Designing a helical minibinder against a TNase-like domain-containing protein

The site on this TNase-like domain-containing protein posed a mixed chemical problem. Its strands and loops presented aromatic and aliphatic side chains, interspersed with backbone polar groups and flanked by charges of both signs. A binder had to cover the greasy surface without stranding those polar groups away from water. All structures here were computed, and every effect on binding came from a calculated assessment of the interface rather than a measurement.

Target sequence: MELWQYRADVERVVDGDTLDLRIDLGFGVILTGDEARVRLRDVDTAEIYGTSKDSEEYAAGQRHKEFVKEWVANGTDQEWPFFIETRKDDERGKYGRWLAVIIRRSDQAVLNDDLVDEFGDTVRS

Starting binder, 78 residues: SREERRAMLQAQLEFTQHKADMVIDHLPKLRARLAKMRADGKSSAAAIRETEDKIRKFENLLAYAKGEIASLKRQLAQ

In silico complex, binder last:
Amino acid sequence: MELWQYRADVERVVDGDTLDLRIDLGFGVILTGDEARVRLRDVDTAEIYGTSKDSEEYAAGQRHKEFVKEWVANGTDQEWPFFIETRKDDERGKYGRWLAVIIRRSDQAVLNDDLVDEFGDTVRS
Amino acid sequence: SREERRAMLQAQLEFTQHKADMVIDHLPKLRARLAKMRADGKSSAAAIRETEDKIRKFENLLAYAKGEIASLKRQLAQ
Repeated sequence: MELWQYRADVERVVDGDTLDLRIDLGFGVILTGDEARVRLRDVDTAEIYGTSKDSEEYAAGQRHKEFVKEWVANGTDQEWPFFIETRKDDERGKYGRWLAVIIRRSDQAVLNDDLVDEFGDTVRS
Repeated sequence: SREERRAMLQAQLEFTQHKADMVIDHLPKLRARLAKMRADGKSSAAAIRETEDKIRKFENLLAYAKGEIASLKRQLAQ
């Protein structure tokens, strides 16, 4: 299915599965900062926040985050380097997160898939 | 075909609803930000105008999306 995509950029990698974006909704409407915080769909990276800095989980989370930072950097040679597909997380119901699939426009790479390819089942959700 | 057209219209409806939902989710936050800027006196007139303009753009997009949703629903009812 060709899905409805928004042009996007990345303002900040919060952790391996959470990003603050710039999202172009059209008509001069741009979501930014924590207004545009998304969680990667089908991915659950190791937690950084709320974990001990000495823990294996923290170390893994830093590796996941660094991978995402480098992945994003490979897309930043134009103003809107990404497309996103996003949906509110209705399965959780109560607090509804914005879930995203992030696509790099230059080579059609998909961040969600590339994380799983790099780190295997440990990040698959 | 008629079924392909209906599938396309349904997908357009879902996408437009999602866009509207994103705007609906964010408008109260922007309005609260503007109210705070006016109340605490710490923002320039230019910063206040910029926030007002952003809210106007969000409101215009929401109005457009609502019109599109209504139009798509009418087409799907045919």

In the starting model, the binder's first helix laid Met22 among target Tyr6, Ile23, Leu25, Leu31, Thr86 and Trp98, and Phe15 against target Trp4 and Tyr6. The second helix covered target Phe27 and Val29, while salt bridges reached target Lys88 and Glu35. Each mutant was made from, and compared with, the best design so far, called the incumbent.

1. H26E gave a predicted loss. Binder His26, in the first helix, had rested against target Leu31 and Glu35 and hydrogen-bonded to the Glu35 backbone. The mutant could not be placed reliably on the target, plausibly because a carboxylate was a poor neighbour for both a leucine and another acid.

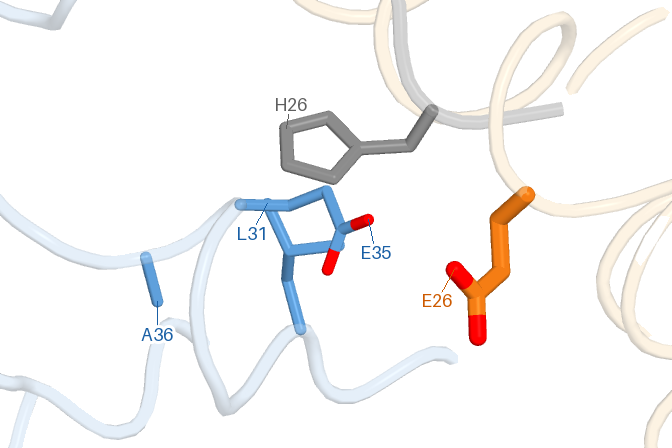
H26E beside target Leu31, Glu35 and Ala36, with the old side chain in gray, the new one in orange and target residues in blue. Each close-up shows one of several predicted models, with close polar atoms joined by dashes; the description keeps to bonds found in a majority of the models.

2. V23Y also brought a predicted loss. Binder Val23, in the first helix, had only grazed target Leu25, and with tyrosine there no convincing complex emerged. The ring may have been too bulky, though so slight a contact offered little explanation.

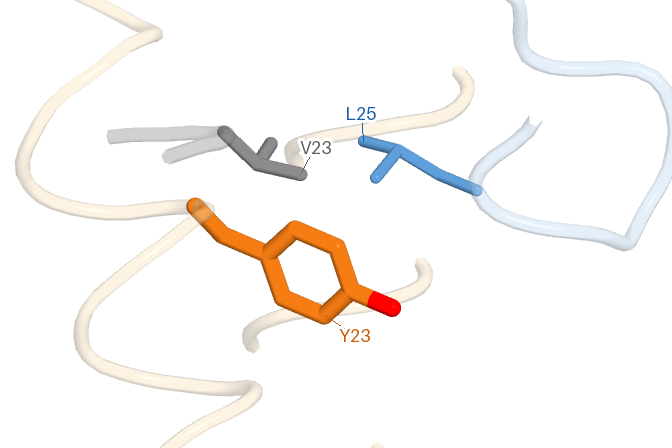
V23Y with target Leu25.

3. D21N+M22E produced a predicted loss, with no dependable binding mode. Binder Asp21 had lain against target Trp98, and Met22 had filled the hydrophobic centre of the site. The cost of burying a charge in place of that methionine seemed the likelier cause, but the two mutations were not separated.

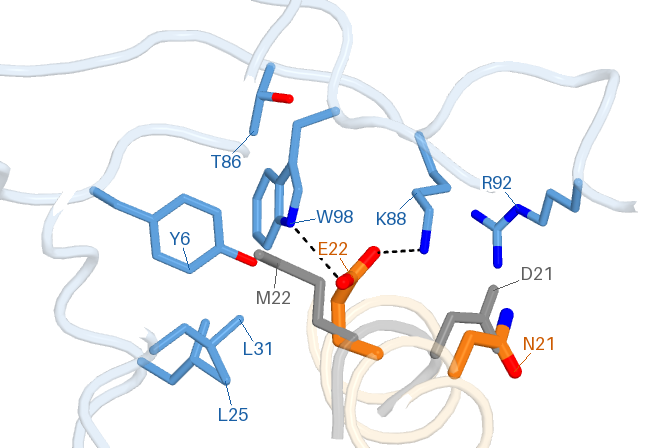
D21N+M22E among target Tyr6, Leu25, Leu31, Thr86 and Trp98.

4. H18N+K19R yielded a predicted gain and became the incumbent. In the first helix, His18 had simply leaned on target Arg87, whereas Asn18 hydrogen-bonded to target Tyr6 and the backbone of Thr86. Binder Arg19 kept the lysine's hydrogen bond to the target Leu25 backbone and added packing against that residue. An amide can both donate and accept hydrogen bonds, and a guanidinium offers a flat face as well as donors, so either mutation could have helped.

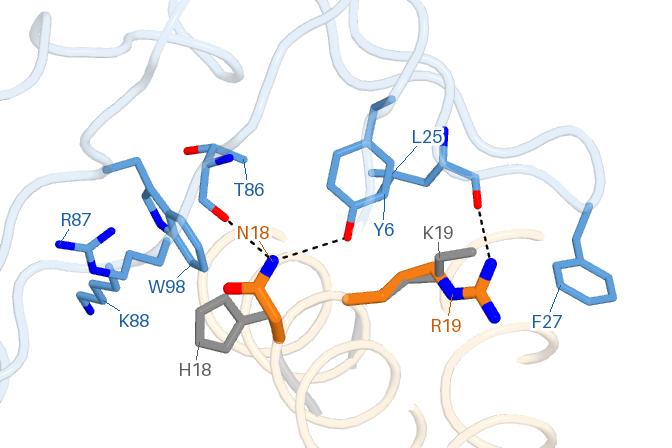
H18N+K19R with target Tyr6, Leu25, Phe27, Thr86 and Arg87.

5. F58G gave a predicted gain and was carried forward. Binder Phe58, in the second helix, had covered target Val29 and Leu31. Glycine hardly reached Val29, and the salt bridge from binder Lys54 to target Glu35 disappeared too. These lost contacts did not explain the gain, although removing a large ring may have let the helices settle more comfortably on the target.

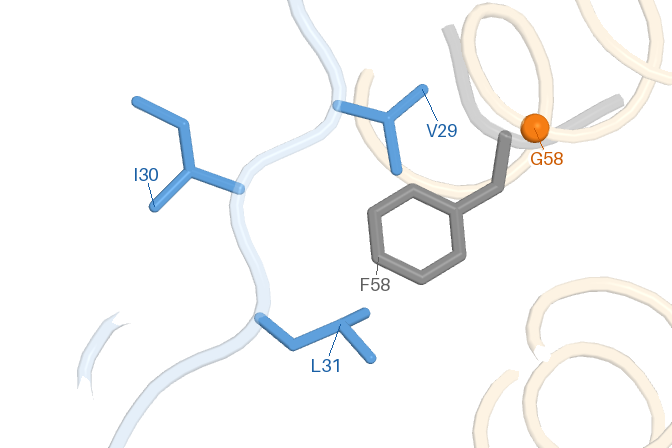
F58G opposite target Val29, Ile30 and Leu31.

6. E14M+H26L+R33Y, all in the first helix, led to a predicted loss. Leu26 preserved the contacts with target Leu31 and Glu35, but Met14 let go of target Trp4, and Tyr33 could not replace the arginine's salt bridge to Glu35. Target Tyr6 also lost its hydrogen bond with binder Asn18 and its packing with Met22. The missing charge pair was one reasonable suspect among several.

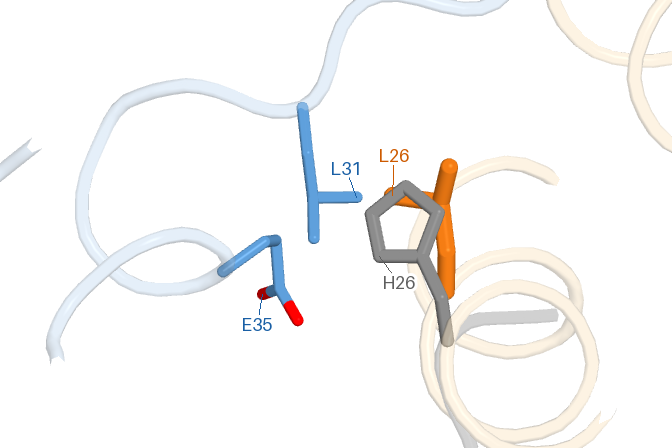
H26L with target Leu31 and Glu35.

7. L61K caused a large predicted loss. Binder Leu61, in the second helix, had nestled against target Phe27 and Val29, and the mutant found no credible placement. Those nonpolar side chains offered nothing to an ammonium group, which suggested that this position needed to stay hydrophobic.

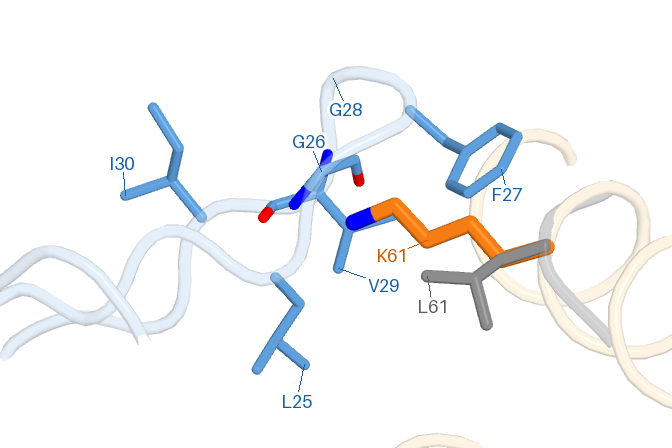
L61K laid onto the incumbent's pose, near target Leu25, Phe27 and Val29.

8. E14I resulted in a predicted loss. Both the old glutamate and the new isoleucine lay against target Trp4, so the contacts left the result unexplained. Greater hydrophobicity beside that indole was not enough, and isoleucine's branching near the backbone may have suited the helix less well.

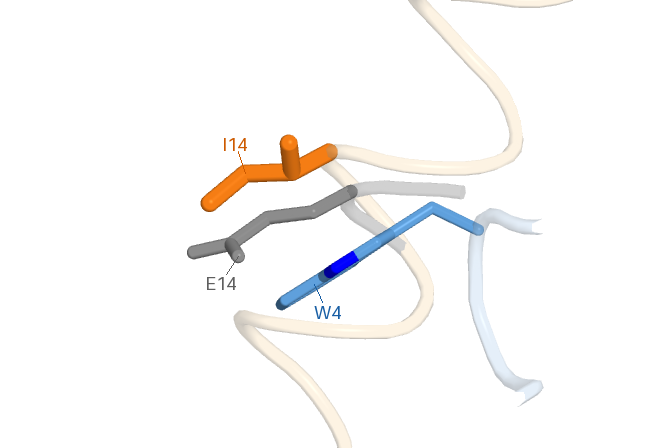
E14I beside target Trp4.

9. With H26N came a large predicted loss. The binder adopted a different pose, in which Asn26 met target Glu70 and Ala73 instead of Leu31 and Glu35. Asparagine can mimic some of histidine's hydrogen bonding but has less surface, so the ring's packing probably helped to hold the original arrangement.

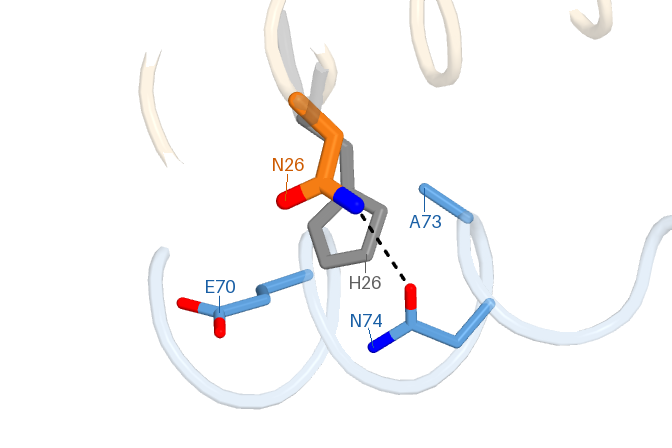
H26N near target Glu70, Ala73 and Asn74, with the old binder laid onto the new pose.

10. A11V+E14L+D21W gave a large predicted loss and left the binding mode uncertain. Binder Ala11 and Glu14 had both touched target Trp4, and Asp21 had touched target Trp98. Bulkier, greasier residues may have crowded these tryptophans, though no single mutation could be blamed.

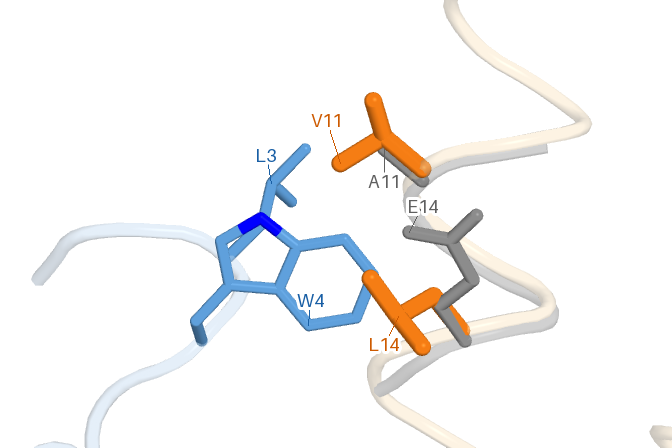
A11V+E14L laid onto the incumbent's pose, beside target Leu3 and Trp4.

11. R33M+K57F+Y64R incurred a large predicted loss, and no trustworthy complex was obtained. Binder Arg33 had paired with target Glu35, while in the second helix Lys57 had rested on target Gly28 and Tyr64 on target Phe27. Giving up a salt bridge and an aromatic pairing could each have been costly, as could adding a ring beside the target loop.

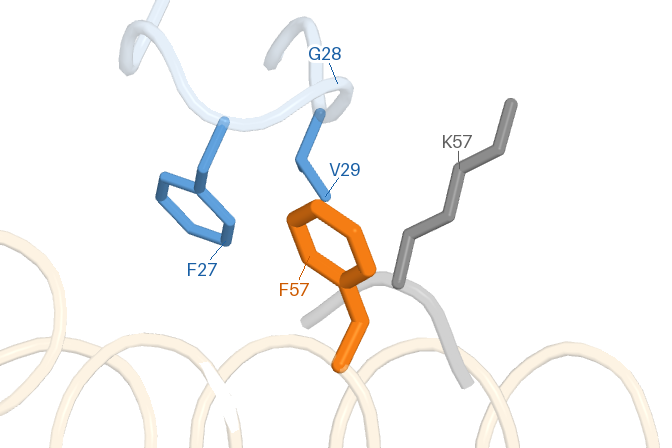
K57F near target Phe27, Gly28 and Val29.

12. R19Y+H26R+A39K produced a large predicted loss, with the binder's position unresolved. Binder Arg19 had touched target Tyr6, Leu25 and Phe27 and hydrogen-bonded to the Leu25 backbone, a combination that rigid tyrosine might not reproduce. H26R also removed the ring next to target Leu31 and Glu35. Binder Ala39 had made no lasting contact, so it was the least likely culprit.

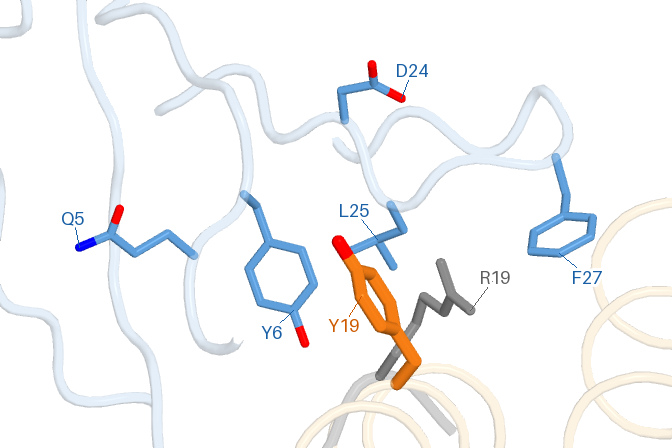
R19Y laid onto the incumbent's pose, with target Tyr6, Leu25 and Phe27.

13. For R19E+R38K+N60T the outcome was a large predicted loss, again without a reliable complex. Neither binder Arg38 nor Asn60 had engaged the target consistently, which directed suspicion at position 19. Glutamate could not donate the hydrogen bond that arginine had offered the target Leu25 backbone, although its effect was not isolated.

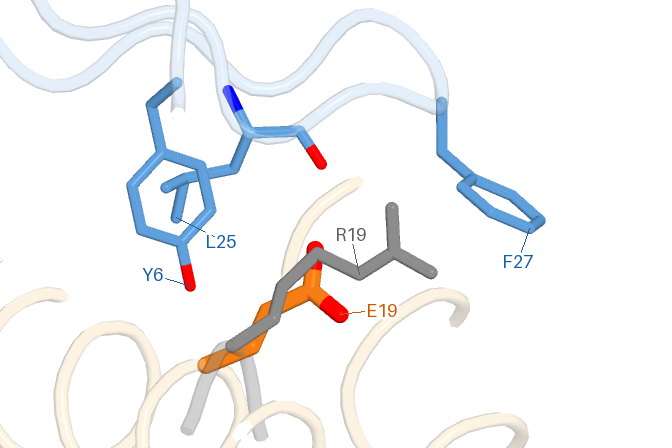
R19E with target Tyr6, Leu25 and Phe27.

14. K57E alone caused a large predicted loss. Binder Lys57 had sat against target Gly28, whereas glutamate only skimmed target Phe27, Gly28 and Val29. Elsewhere, binder Asn18 traded its hydrogen bond to the target Thr86 side chain for one to the backbone, and Met22 picked up target Ile23. These small shifts hardly accounted for the size of the loss. Perhaps the loop's backbone carbonyls disfavoured a nearby negative charge.

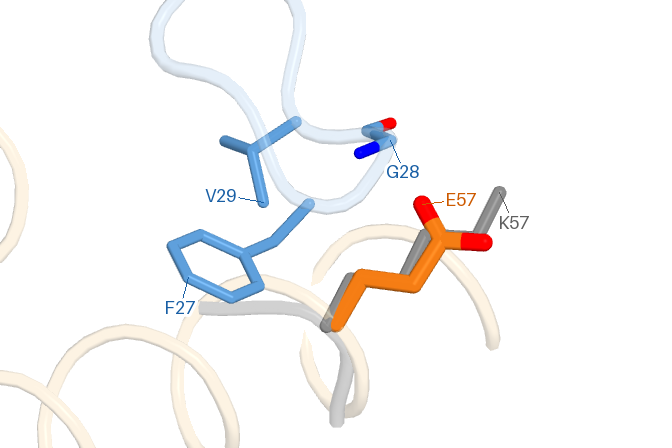
K57E beside target Phe27, Gly28 and Val29.

15. Q10M+R19F+H26M gave a predicted loss. Binder position 10 stayed out of the interface, Met26 added target Val29 to the Leu31 and Glu35 contacts, and binder Lys54 regained its salt bridge. Phe19 still touched target Tyr6 and Leu25 but lacked the hydrogen bonds of Arg19. The bond from binder Asn18 to target Tyr6 went too, as did the packing of binder Tyr64 on target Phe27. The new contacts apparently did not repay those surrendered.

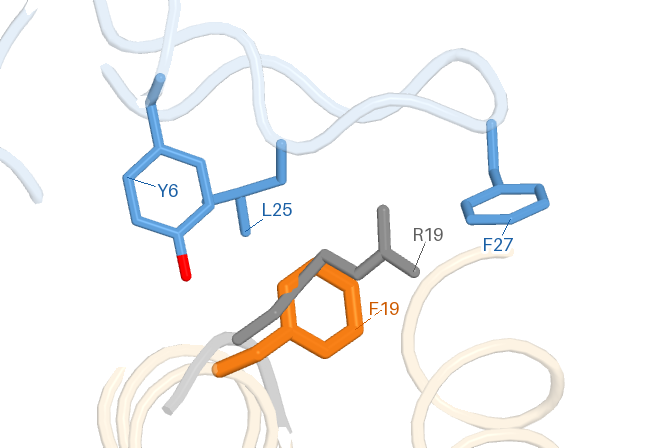
R19F with target Tyr6, Leu25 and Phe27.

16. H26Y delivered a predicted gain, and this mutant became the incumbent. Tyrosine lay against target Leu31 and Glu35 just as histidine had, while binder Arg19 lost its hydrogen bond to the target Leu25 backbone. The contacts alone did not explain the gain. Taken with the glutamate and asparagine results, it suggested that this spot preferred an aromatic ring, and that the larger ring covered it better.

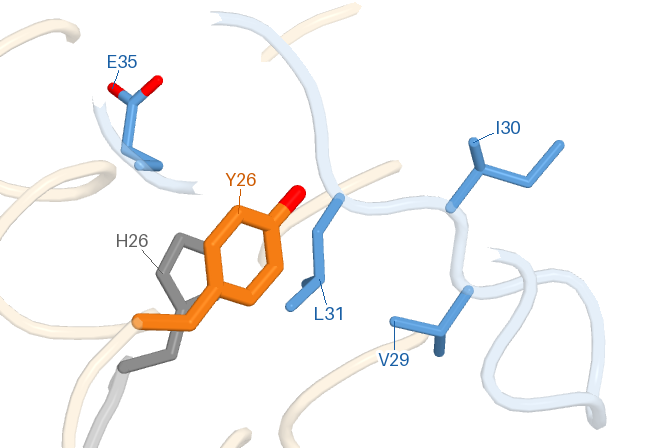
H26Y with target Val29, Ile30, Leu31 and Glu35.

17. N18T+R19H+R33K brought a large predicted loss and no well-defined complex. Binder Asn18 had hydrogen-bonded to target Tyr6 and Thr86, Arg19 had spanned target Tyr6, Leu25 and Phe27, and Arg33 had paired with target Glu35. Each replacement was still polar but shorter, so reach and geometry probably mattered at one or more of these positions.

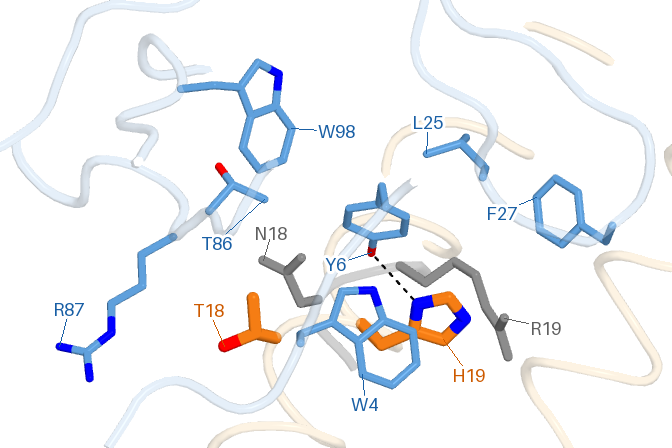
N18T+R19H among target Tyr6, Leu25, Phe27, Thr86 and Arg87.

18. D21E+G58A+A65L gave a predicted gain and was kept. Binder Glu21 lay against target Trp98 as aspartate had, Ala58 still only brushed target Val29, and Leu65 remained off the target. The changes appeared elsewhere: binder Asp25 gained packing on target Trp98, and Leu61 on target Leu25. Binder Arg19 recovered its hydrogen bond to the target Leu25 backbone while giving up packing on Leu25 and Phe27. Glutamate and alanine favour helices more than aspartate and glycine do, so a steadier scaffold was plausible, but the credit belonged to the set.

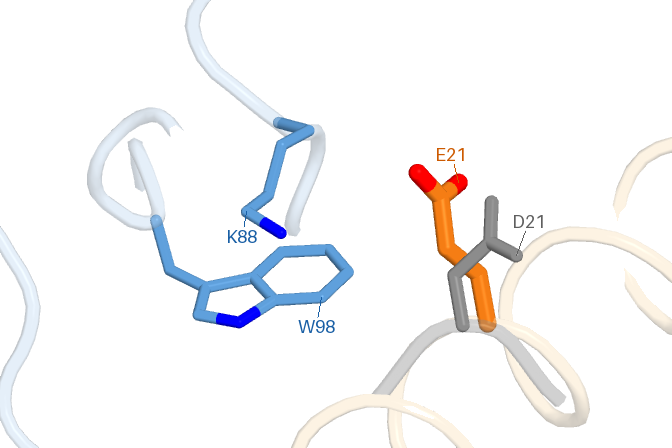
D21E beside target Lys88 and Trp98.

That mutant was the best design overall. It carried H18N+K19R+D21E+H26Y+F58A+A65L and represented a large predicted gain over the start, with a confidently modelled interface.

Final binder: SREERRAMLQAQLEFTQNRAEMVIDYLPKLRARLAKMRADGKSSAAAIRETEDKIRKAENLLAYLKGEIASLKRQLAQ

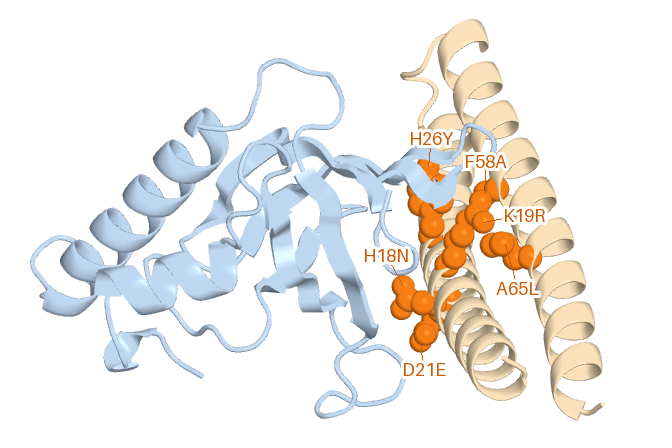
The whole final complex, with the target in pale blue, the binder in pale orange and side chains that differ from the start as orange spheres.

The predictions favoured a hydrophobic centre with closely fitted polar groups around it. Binder Met22 covered target Tyr6, Leu25, Thr86 and Trp98, and binder Leu61 covered target Leu25, Phe27 and Val29. Aromatic residues flanked them: Phe15 against target Trp4, Gln5 and Tyr6, Tyr64 against target Phe27, and Tyr26, the best residue tried at its position, against target Val29, Leu31 and Glu35. Among polar groups, the models favoured an amide at binder position 18 for target Tyr6 and Thr86, and a long donor at 19 near the target Leu25 backbone. Salt bridges from binder Asp25 to target Lys88 and from binder Arg33 to target Glu35 were retained, though neither was tested alone. Position 58 did better with a small residue than with phenylalanine.

The predictions argued against lysine at binder position 61, glutamate at 26 or 57, asparagine at 26, tyrosine at 23 and isoleucine at 14. Less directly, the combined mutations warned against a charge at 22, replacing the arginines at 19 and 33, and adding greasy bulk beside the target's tryptophans.